Biochemist: The target is competence protein ComK from Sporosarcina: MTKKGELPINNELTTRYIITEKTFVLAPENAGNKIFTRVIEREKTLIVPKKPLHIVSRSCAEYGSDYETTLKASKVLFGNNRQKSPILLANSYGLPYIFLPTLSPQSDQNVWIAYHAIDLFSTDGLGTSVYFDNGQKFKTEISAPTLYRQFALARMIEKDFLKKREMANRSFFFFPANERPNNFPSL

The starting minibinder is: MRRRRRDDEDDEEFMRIFDALLDEAFRRYYRSRRRGRNVISMTDLVDIVLDETARIMRARRRR

Structural biologist: All structures and effects on binding here are computed predictions, not laboratory measurements.

Biochemist: Assuming a variant with D19N and Y30H were built, would it beat the starting design at binding ComK?

Structural biologist: Probably not; it is predicted to fall short. Binder Asp19 forms salt bridges with target Arg82 and Arg149, whereas Asn19 contacts only Arg149, with a hydrogen bond. Binder Tyr30 rests against target Tyr148, but the smaller His30 only grazes it and Thr123. Either mutation could be responsible.

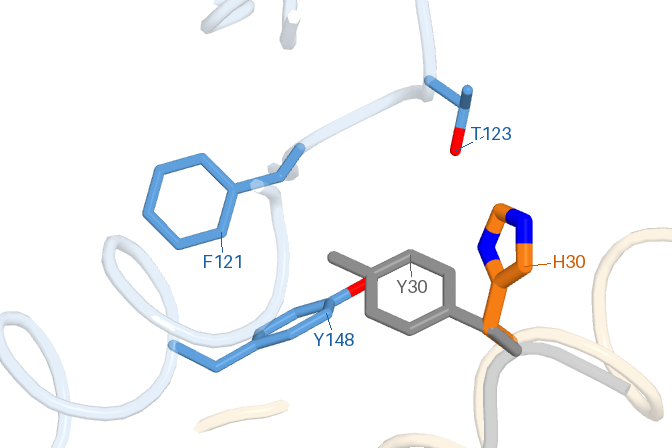
Y30H, with the old side chain in gray, the new in orange, and target Phe121, Thr123 and Tyr148 in blue. Only one of the repeated predictions is pictured each time, with dashes for its possible hydrogen bonds; the discussion ignores those that don't recur across predictions.

Biochemist: Is M15E with V46E an improvement or a regression?

Structural biologist: A large predicted regression. Binder Met15 lies against target Phe78 and Met156, and binder Val46 against target Phe151, Ala152 and Arg155. Burying charges on these mostly hydrophobic patches is probably costly, though the variant cannot be placed reliably enough to read its contacts.

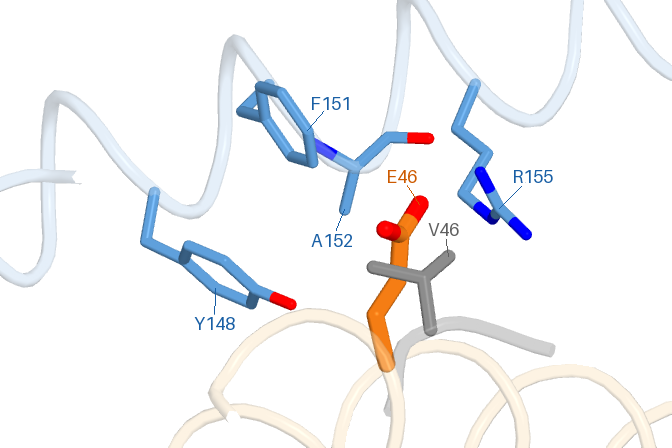
V46E with target Tyr148, Phe151, Ala152 and Arg155.

Biochemist: Could F26L with D51S weaken the interaction?

Structural biologist: Yes, that is the prediction. Binder Leu26 still touches target Tyr148, and binder position 51 has no lasting target contact either way. Losing the aromatic ring may matter, but this trial doesn't isolate it.

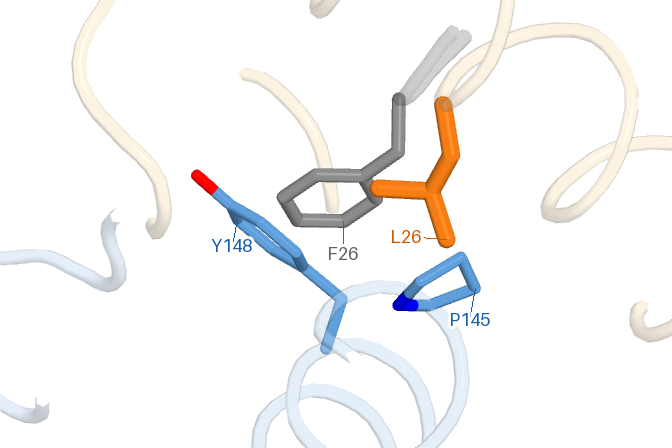
F26L with target Pro145 and Tyr148.

Biochemist: Would F26E alone beat the starting design?

Structural biologist: Probably not; modelled binding is weaker. Glutamate still reaches target Tyr148, but presumably makes a poorer partner for its ring. Binder Leu22 also trades target Ala152 for Tyr148, and binder Met15 loses target Phe78.

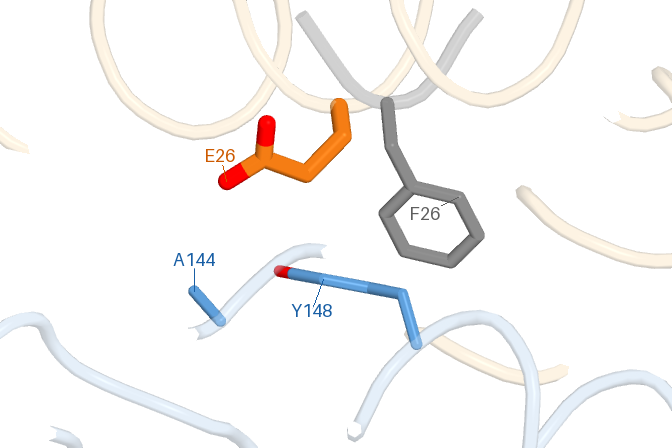
F26E with target Ala144 and Tyr148.

Biochemist: In terms of binding, is D19R an improvement or a regression?

Structural biologist: A predicted improvement, so this becomes the working design. The contacts don't explain it: the binder gives up salt bridges to target Arg82 and Arg149, and puts a positive charge near Arg82, which would ordinarily repel it.

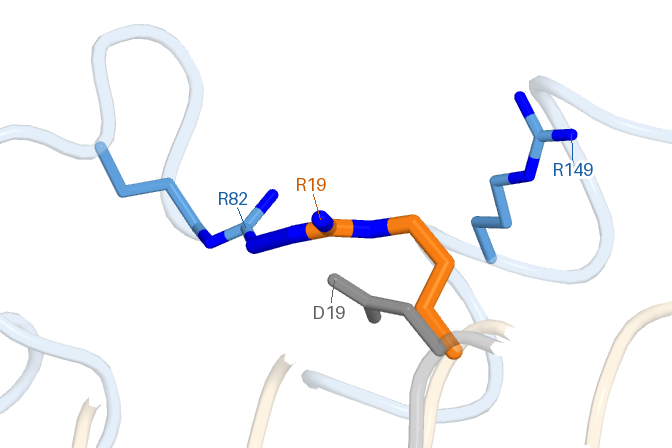
D19R with target Arg82 and Arg149.

Biochemist: Could L50V weaken the working design's hold?

Structural biologist: Yes, it is expected to. Leu50, on the binder's second helix, nestles against target Met156, while valine hardly reaches it. Both are hydrophobic, so length seems to be what counts.

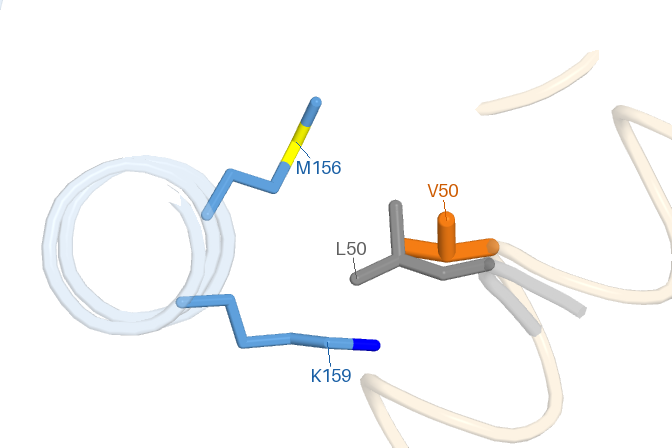
L50V with target Met156 and Lys159.

Biochemist: If the D23S variant were built, would it outdo the working design?

Structural biologist: Probably not; it is predicted to bind less well. Asp23, on the binder's first helix, forms a salt bridge with target Arg149, whereas serine finds no stable partner. Binder Leu22 also loses Arg149, suggesting that the bridge helps position that arginine.

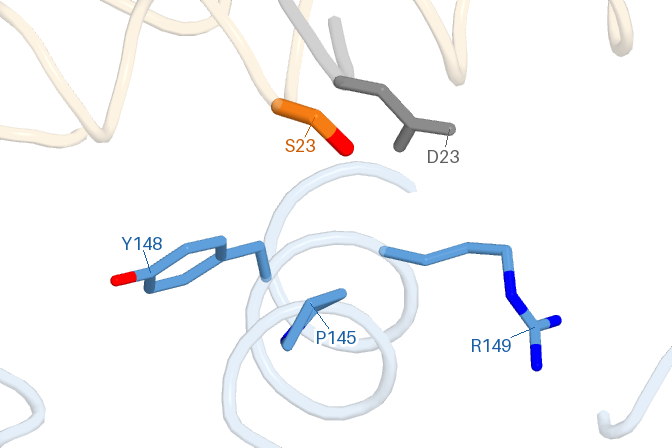
D23S with target Pro145, Tyr148 and Arg149.

Biochemist: Is L22S with D47S a step forward or back?

Structural biologist: A predicted step back. Binder Leu22 sits among target Tyr148, Arg149 and Ala152, while binder Asp47 pairs with target Arg155 and Lys159. The variant docks differently, with its Ser22 brushing target Arg155 and its Ser47 hydrogen bonding to target Arg149. Hydrophobic packing and charge pairing go together, so neither can be singled out.

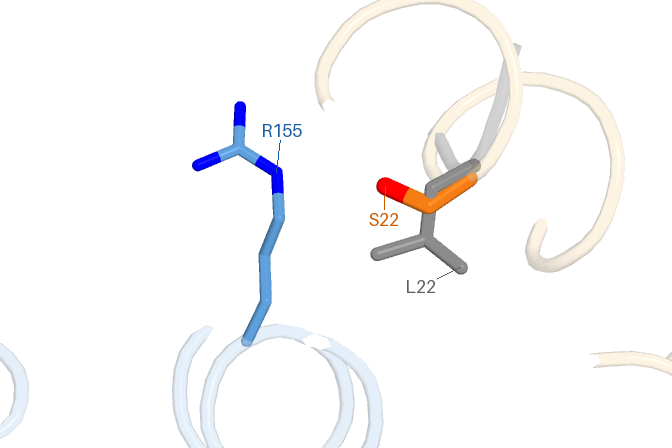
L22S with target Arg155, the old binder overlaid on the new pose.

Biochemist: Could D23L with D47N weaken the interaction?

Structural biologist: Yes, the predicted loss is large, and no dependable bound arrangement emerges. The binder's two aspartates pair with target Arg149, Arg155 and Lys159. Neutral replacements cannot form those salt bridges, which plausibly removes an anchor from each helix.

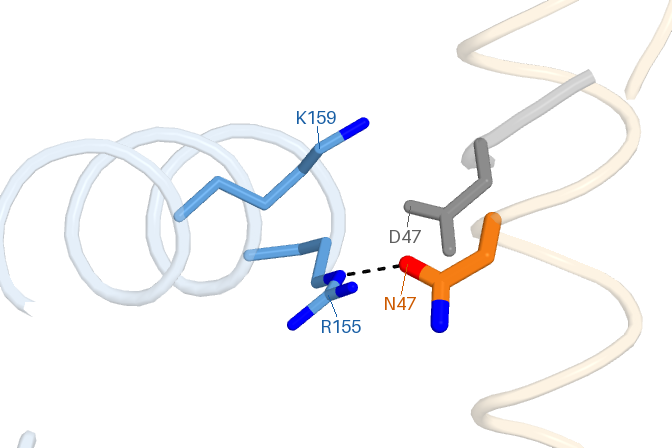
D47N with target Arg155 and Lys159.

Biochemist: Would a variant with D11Q and S32K beat the working design?

Structural biologist: Most likely, yes; predicted binding improves, and both mutations are kept. Binder Asp11 has no steady partner, but Gln11 hydrogen bonds to the backbone of target Val76 and Leu77 and leans on Phe78. Glutamine is longer and, unlike aspartate, can donate hydrogen bonds. Binder position 32 makes no lasting target contact either way, though it may still contribute.

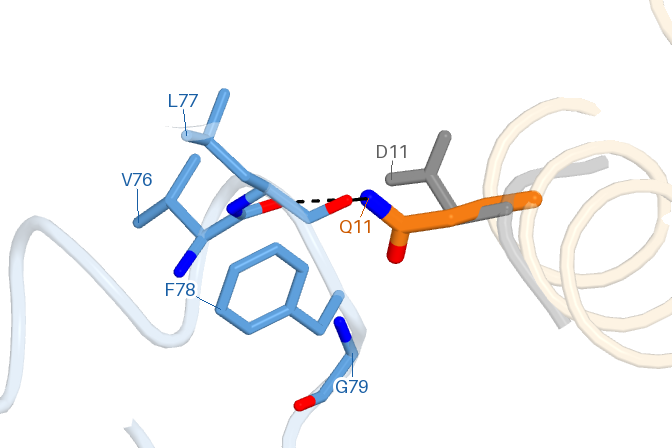
D11Q with target Val76, Leu77, Phe78 and Gly79.

Biochemist: Is E12A with L45F an improvement or a regression?

Structural biologist: A computed regression. Neither binder position engages the target steadily beforehand, and afterwards Ala12 merely skims target Gly79. Binder Phe26 and Tyr29 gain contacts, but hydrogen bonds vanish between binder Gln11 and target Val76, and between binder Asp23 and target Tyr148. The effect may be indirect, through how the helices sit.

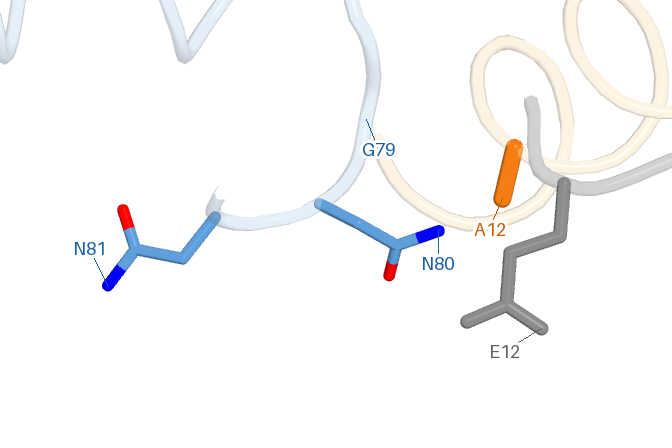
E12A with target Gly79, Asn80 and Asn81.

Biochemist: Could F26R weaken binding?

Structural biologist: Yes, it is predicted to. Arginine keeps phenylalanine's contact with target Tyr148 and adds Pro145, but binder Leu22 loses target Ala152, and binder Asp23 loses its hydrogen bond to Tyr148. The ring may support the surrounding fit better than a flexible, charged chain.

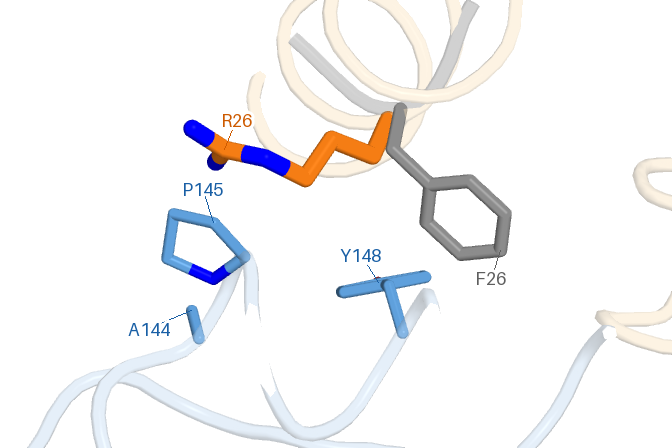
F26R with target Ala144, Pro145 and Tyr148.

Biochemist: Would F26R together with M42L beat the working design?

Structural biologist: Probably not; it is expected to fall short. Binder Leu42 retains methionine's contacts with target Leu120, Phe121 and Phe151 and adds Tyr148, while binder Arg26 reaches target Ala144, Pro145 and Tyr148. But the binder shifts, its Phe18 leaving target Met156 and its Leu22 leaving target Arg149 and Ala152. Since F26R is unfavorable alone, the effect of M42L remains unclear.

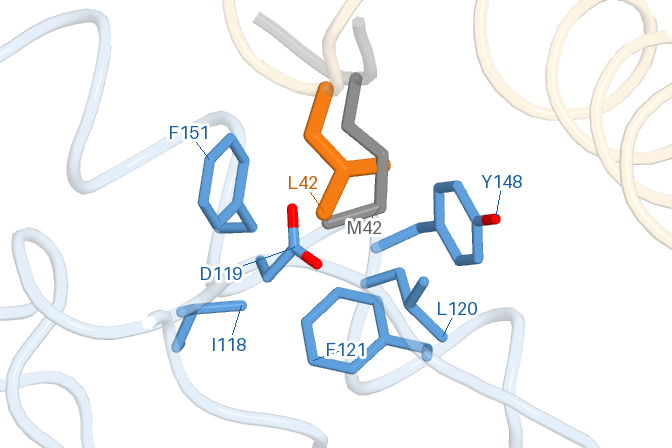
M42L with target Ile118, Asp119, Leu120, Phe121, Tyr148 and Phe151.

Biochemist: Is T43L with D44E a gain or a loss?

Structural biologist: A predicted gain, and both join the working design. Binder Leu43 lies against target Arg155, as threonine does, and may better suit the arginine's hydrocarbon stem. Binder position 44 stays without a steady target contact, and binder Gln11 loses its hydrogen bond to target Val76. Both new residues favor helices more than the old ones, which could help, but the contacts offer no clear explanation.

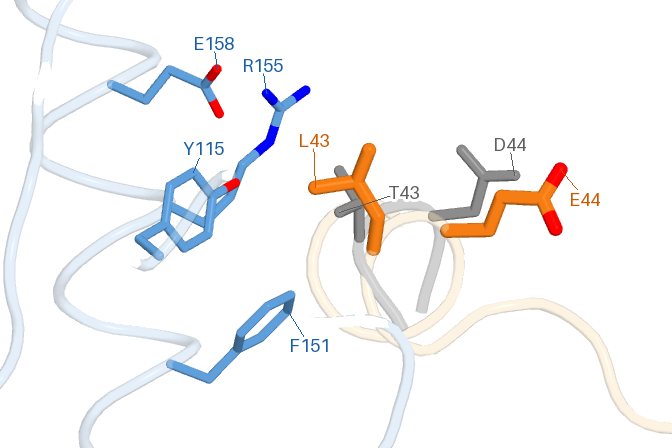
T43L and D44E with target Tyr115, Phe151, Arg155 and Glu158.

Biochemist: Could F26R with V49A weaken the interaction?

Structural biologist: Yes, modelled binding is far weaker. Binder position 26 still touches target Tyr148, but the binder's Gln11, Met15 and Leu22 lose target Leu77, Phe78 and Arg149, respectively. Neither valine nor alanine at binder position 49 steadily contacts the target. Shrinking it may loosen the binder's own core and compound F26R, though V49A is never tried alone.

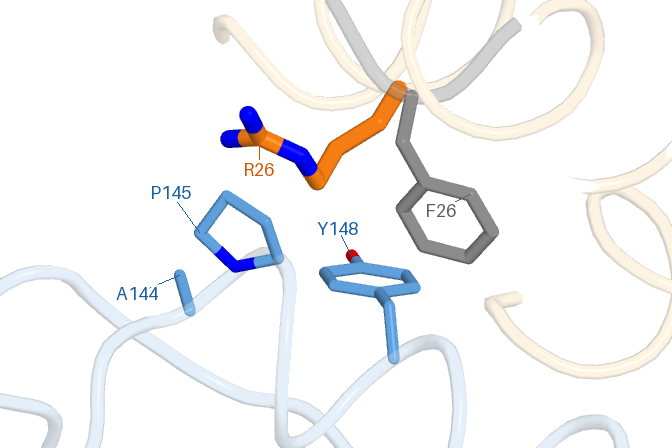
F26R with target Ala144, Pro145 and Tyr148.

Biochemist: Which design comes out best overall?

Structural biologist: The one carrying D11Q, D19R, S32K, T43L and D44E, which is predicted to bind far better than the start, with a confidently modelled interface: MRRRRRDDEDQEEFMRIFRALLDEAFRRYYRKRRRGRNVISMLELVDIVLDETARIMRARRRR

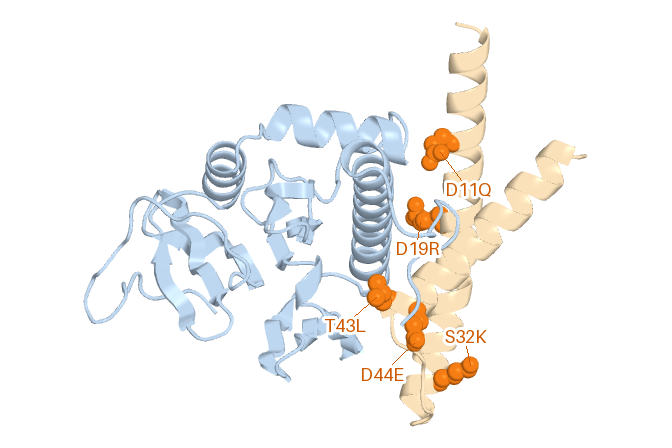
The final complex, with the target in pale blue, the binder in pale orange and side chains that differ from the start as orange spheres.

Biochemist: So what does ComK want from a binder?

Structural biologist: The predictions favor a hydrophobic face against the target helix bearing Tyr148, Phe151, Ala152 and Met156. The binder supplies Met15, Phe18, Leu22, Met42, Val46 and Leu50, plus aromatic Phe26 and Tyr30 beside target Tyr148. They also favor acidic side chains at binder positions 23 and 47, facing target Arg149, Arg155 and Lys159. Yet at binder position 19, arginine is preferred to aspartate despite nearby positive charges. Binder Gln11, bonding to the target backbone, and Leu43, against target Arg155, look useful, though each arrives with another mutation.

The predictions argue against a charge at binder position 26, a shorter side chain at 50, or losing the acid at 23. Paired mutations also caution against putting glutamates into the hydrophobic face or resizing binder residues 45 and 49, even though those two make no steady contact with the target.